Mutations in a nanobody designed against a cyanobacterial Ycf54-like protein

The target was the Ycf54-like protein from Cyanobacteriota: MESWALTTPPIDIVNQYLFFIKRKTNYMATYYYALASQKFLLEEEPFEEVLKERRRDYGEKNKEIDFWQVIQPAFLNAPELAEAKAKAPEKNVAIVSTNKSFIVWVKLRLEYVLTGEFEAPSDAIPDPLASLD

The starting nanobody, numbered sequentially along its chain, was: QVQLQESGGGLVQAGGSLRLSCAASGSSISSYIMGWYRQAPGKLRELVAAIRSDGYTAYADSVKGRFTISRDNAKNTVYLQMNSLKAEDTAVYYCNAMPPRGKPGPEYWGQGTQVTVSS

Every structure and outcome below reflects a computational prediction of the interface rather than a laboratory measurement.

The first variant changed E to L at position 107, in the nanobody's CDR3, and predicted binding was reduced. The glutamate had formed a salt bridge with target R54, and had both hydrogen-bonded to and rested against target W105. A leucine side chain can supply neither polar interaction, which may explain why the variant could not be placed reliably. The starting design remained the parent sequence.

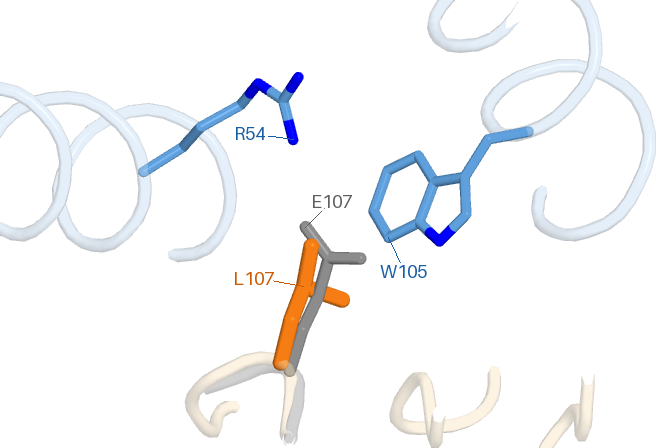
E to L at position 107, overlaid on the parent pose near target R54 and W105, with the old side chain gray, the new one orange and target residues blue. In every panel, a dashed line is a polar contact in that particular model; the text goes by what most predictions agree on, which may be fewer bonds.

Two CDR3 mutations, M to S at position 98 and G to R at position 102, were together predicted to be severely damaging. The methionine had lain against target W105 and R109, and the glycine backbone had hydrogen-bonded to target E45. No dependable complex emerged. Serine may have left a gap, or arginine may have strained the loop.

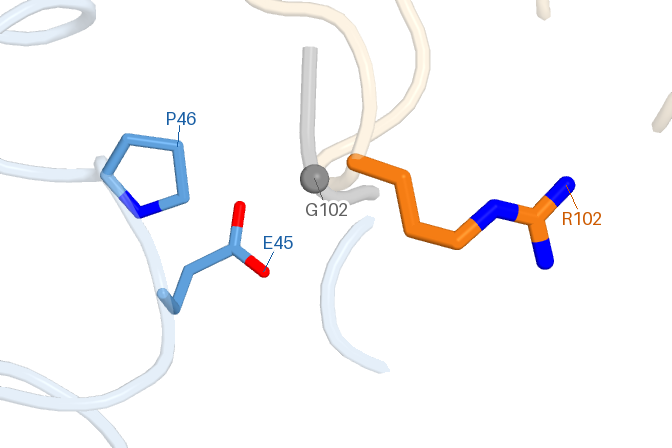
G to R at position 102, overlaid on the parent pose, with target E45 and P46.

Changing A to P at position 50 in CDR2 and P to R at position 99 in CDR3 was expected to give a weaker binder. The alanine had touched target L108, while the proline backbone had hydrogen-bonded to target R109. The variant's placement was uncertain. Adding one proline and removing another could each have disturbed the backbone shape.

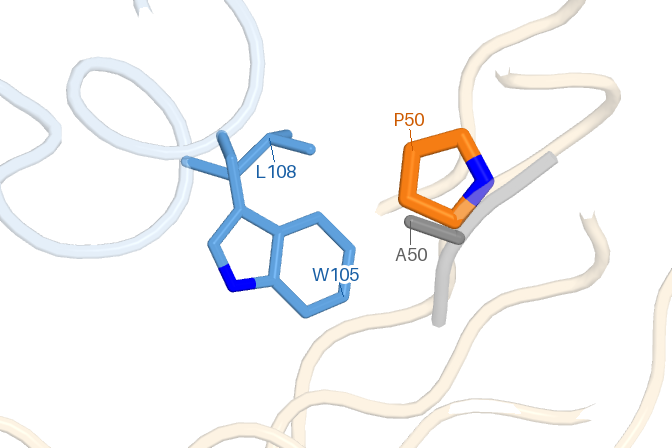
A to P at position 50, with target W105 and L108.

With R to H at position 52 in CDR2 and K to E at position 103 in CDR3, predicted binding was greatly reduced. The arginine had contacted target E111, and the lysine backbone had bonded to target R109. Histidine, shorter and mostly neutral, may suit the acidic E111 less well, but without a trustworthy structure neither mutation could be singled out.

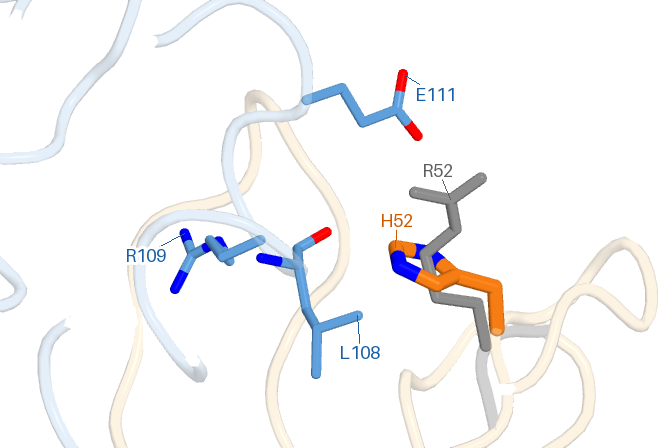
R to H at position 52, with target L108, R109 and E111.

A variant combining Y to Q at position 56 in CDR2 with M to L at position 98 in CDR3 was expected to be a much weaker binder. The tyrosine had covered target L108, and the methionine had met target W105 and R109. The new interface was poorly defined. Glutamine offers less nonpolar surface, and branched leucine may not fit where flexible methionine did.

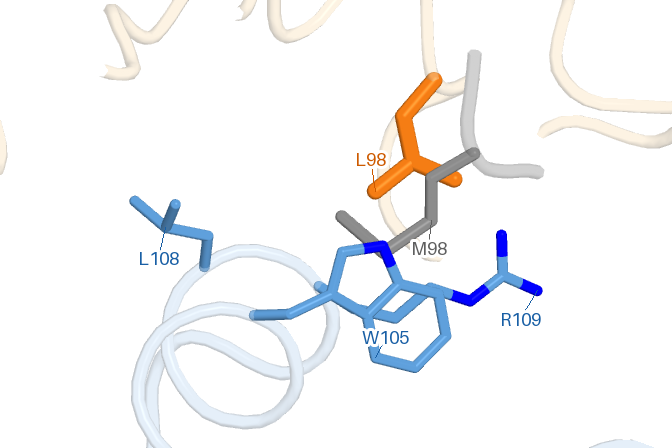
M to L at position 98, with target W105, L108 and R109.

Within CDR3, P to N at position 100 together with P to D at position 106 was predicted to be highly damaging. Binder P100 had made a backbone hydrogen bond to target R109, and binder P106 had rested on target E53. No convincing arrangement was found. Losing two prolines may have loosened the loop, and aspartate may have been repelled by the target glutamate.

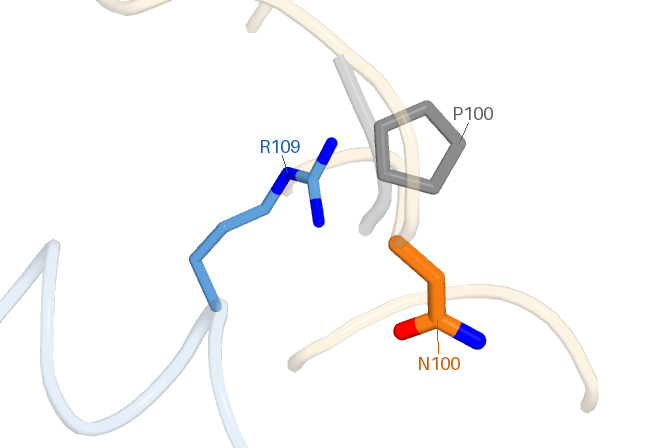
P to N at position 100, with target R109.

When I to E at position 33 in CDR1 accompanied R to Y at position 52 in CDR2, predicted binding was sharply reduced. The isoleucine had lain against target R109 and the arginine against target E111. Although glutamate might in principle pair with R109, the variant had no reliable binding mode. Loss of either a hydrophobic contact or a complementary charge could have been responsible.

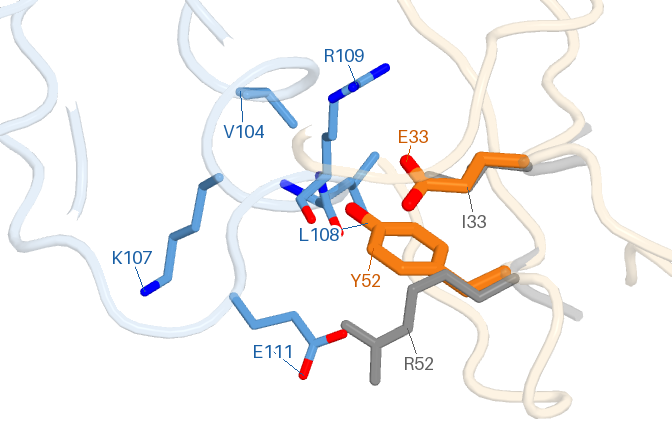
R to Y at position 52 and I to E at position 33, overlaid on the parent pose, with target L108, R109 and E111 among the residues drawn.

The pairing of Y to W at position 56 in CDR2 and P to R at position 106 in CDR3 was predicted to be damaging. The original residues had contacted target L108 and E53, respectively. Tryptophan preserves aromatic character and arginine would seem to suit an acidic neighbor, yet the modelled complex was unreliable. The contacts did not explain this result.

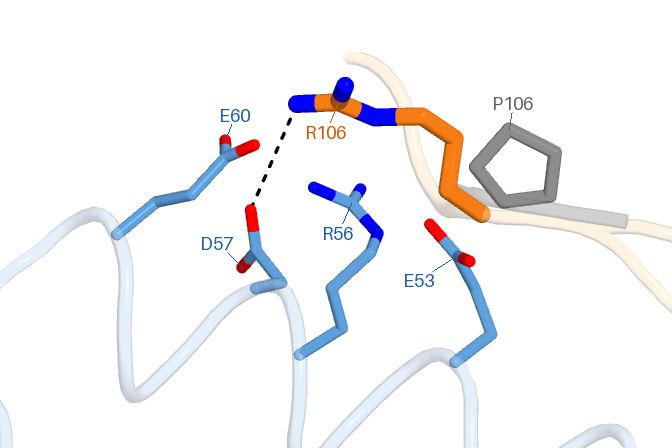
P to R at position 106, with target E53, R56, D57 and E60.

Introducing A to G at position 58 in CDR2 and P to F at position 99 in CDR3 was expected to yield a far weaker binder. The alanine had only grazed target L108, whereas the proline backbone had bonded to target R109. As with arginine at position 99, the nanobody could not be positioned with confidence. This suggested a structural role for the proline, although it was never mutated alone.

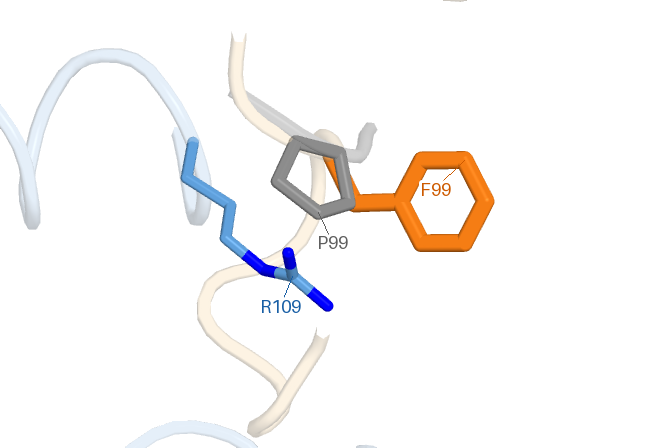
P to F at position 99, overlaid on the parent pose, with target R109.

The single CDR3 mutation P to L at position 104 was predicted to be advantageous. Proline had made only marginal contact with target E49 and R109, but leucine settled against E49, probably because of its longer reach. Elsewhere, binder R101 shifted from target L110 to R109, and binder E107 lost its packing with target W105 and approached the similarly charged target D57. This variant became the parent sequence.

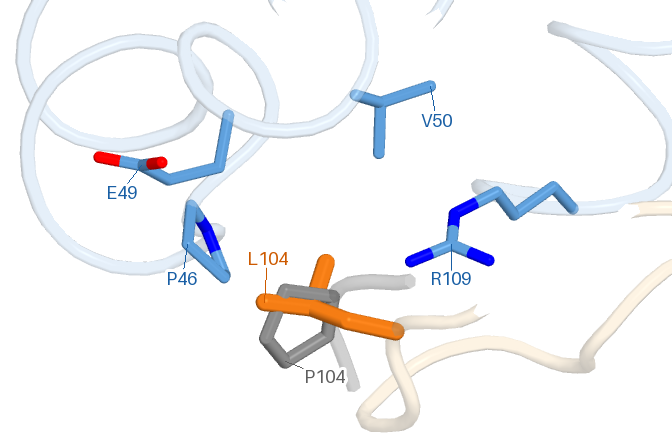
P to L at position 104, with target P46, E49, V50 and R109.

On this background, A to V at position 58 in CDR2 was combined with K to A at position 103 in CDR3, and predicted binding was reduced. Position 58 met target L108 both before and after, and position 103 kept its backbone bond to target R109. Binder A50 gained contact with target L108, binder R101 reached target L110 and formed a salt bridge with target E111, and binder E107 no longer lay near target D57. These seemingly favorable changes left the outcome unexplained, and the variant was not retained.

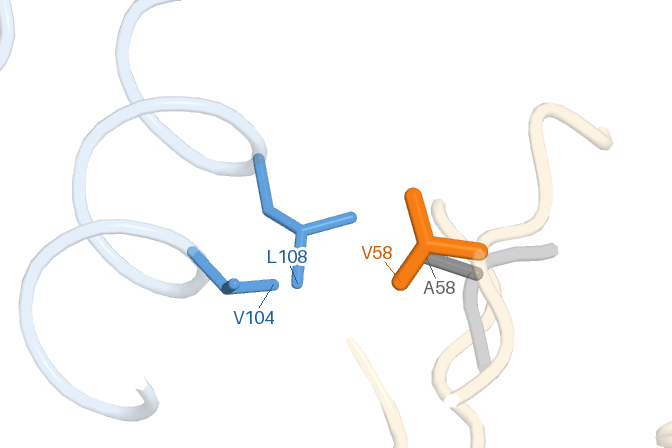
A to V at position 58, with target V104 and L108.

The adjacent CDR3 mutations K to D at position 103 and L to Y at position 104 were expected to produce a much stronger binder. Aspartate preserved the backbone bond to target R109, while tyrosine kept the contact with target E49 and extended to V50. Binder P99 also met target W105, and binder R101 left target R109. The broad ring may have covered the target helix better, and removing a positive charge near R109 may also have helped, but the two effects were not separated. Both mutations entered the parent sequence.

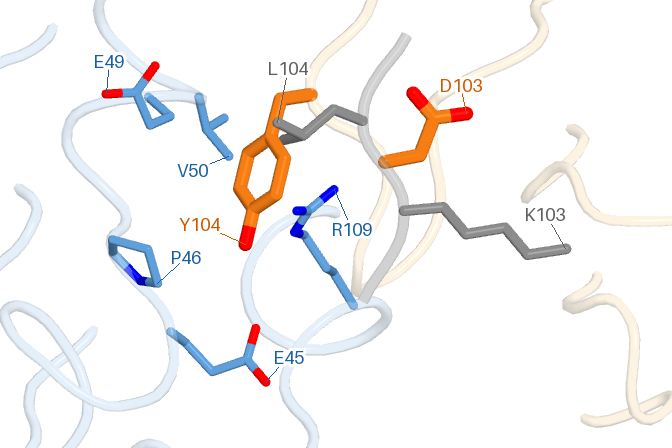
L to Y at position 104 and K to D at position 103, with target E45, P46, E49, V50 and R109.

Next, I to Y at position 33 in CDR1 and Y to R at position 104 in CDR3 were jointly predicted to be strongly damaging. In the parent sequence, the isoleucine sat among target W105, L108 and R109, and the tyrosine lay across target E49 and V50. The variant gave no credible complex and was set aside. A ring at position 33 may have been too bulky, or arginine may have replaced the aromatic surface poorly despite the nearby acid.

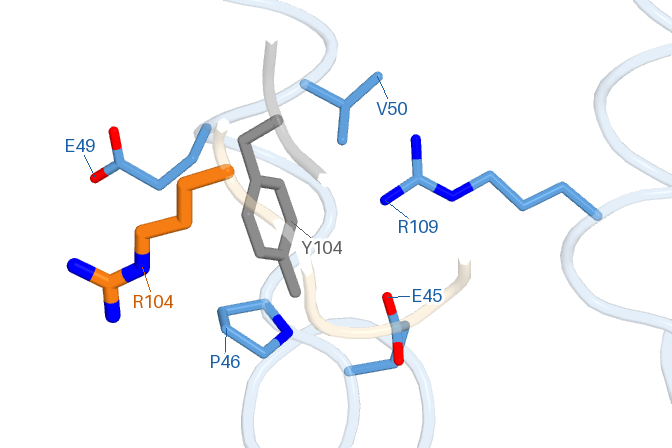
Y to R at position 104, with target E45, P46, E49, V50 and R109.

With P to E at position 100 and D to N at position 103, both in CDR3, predicted binding was improved. Each position retained its backbone hydrogen bond to target R109. Binder P99 added a backbone bond to target W105, and binder R52 gained contact with target L108. Because the gains lay outside the mutated residues, a small adjustment of the loops was a plausible cause. The pair was carried into the parent sequence.

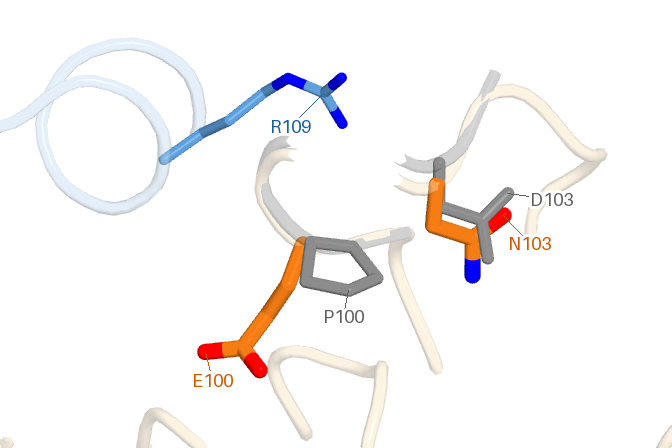
P to E at position 100 and D to N at position 103, with target R109.

In CDR2, Y to M at position 56 was predicted to be tolerated, with essentially no change in expected binding. Tyrosine had rested on target L108, whereas methionine only brushed L108 and E111. Binder R52 lost its packing against both, but binder D54 was no longer close to the like charge of target E111. These effects may have offset each other, and the parent sequence kept its tyrosine.

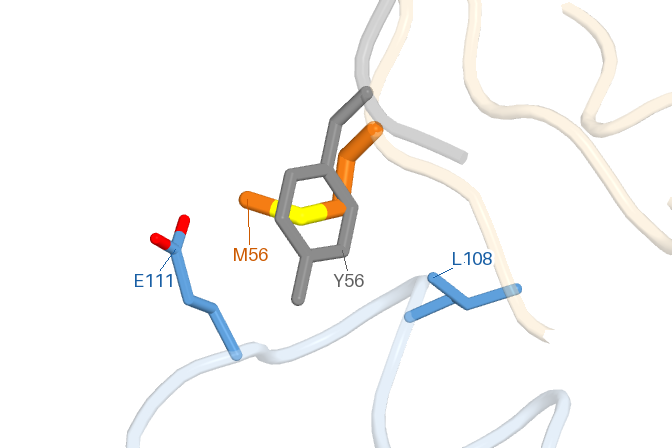
Y to M at position 56, with target L108 and E111.

The best design overall had this sequence: QVQLQESGGGLVQAGGSLRLSCAASGSSISSYIMGWYRQAPGKLRELVAAIRSDGYTAYADSVKGRFTISRDNAKNTVYLQMNSLKAEDTAVYYCNAMPERGNYGPEYWGQGTQVTVSS

It differed from the start by P to E at position 100, K to N at position 103 and P to Y at position 104. Its predicted binding was greatly improved, and its interface was modelled with confidence.

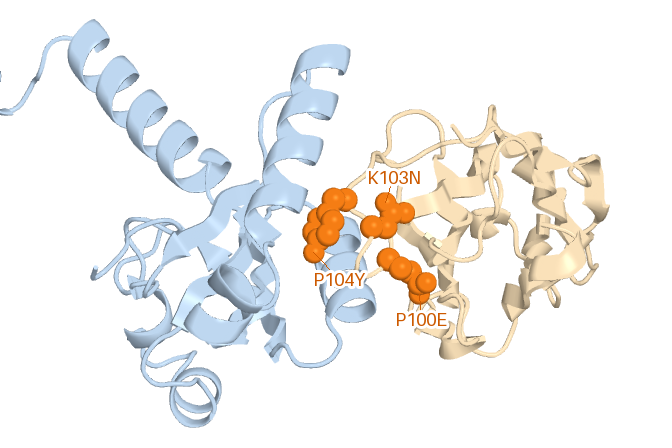
The final complex, with the target pale blue, the nanobody pale orange and side chains that differ from the start as orange spheres.

Taken together, the predictions favored a binder that covered target W105, L108 and R109 with largely nonpolar side chains, here I33, Y56, A58, M98 and P99, with methionine also acceptable at position 56. Binder framework residue L47 met target S101 and V104, while binder R52 and R101 formed salt bridges with target E111 and E45, respectively. Target R109 was held by the backbone of binder positions 99, 100 and 103. The latter two accepted several side chains, with glutamate and asparagine the best pair examined. The clearest opportunity was binder position 104, where a large uncharged side chain was favored and tyrosine ultimately reached target P46, E49 and V50.

The predictions argued against leucine in place of binder E107, even though the glutamate ended up near target D57. They also disfavored variants that replaced binder I33, R52, M98, P99, G102 or P106, or put arginine at position 104. Those mutations were made only in pairs, so they mark positions to treat cautiously rather than individually established requirements.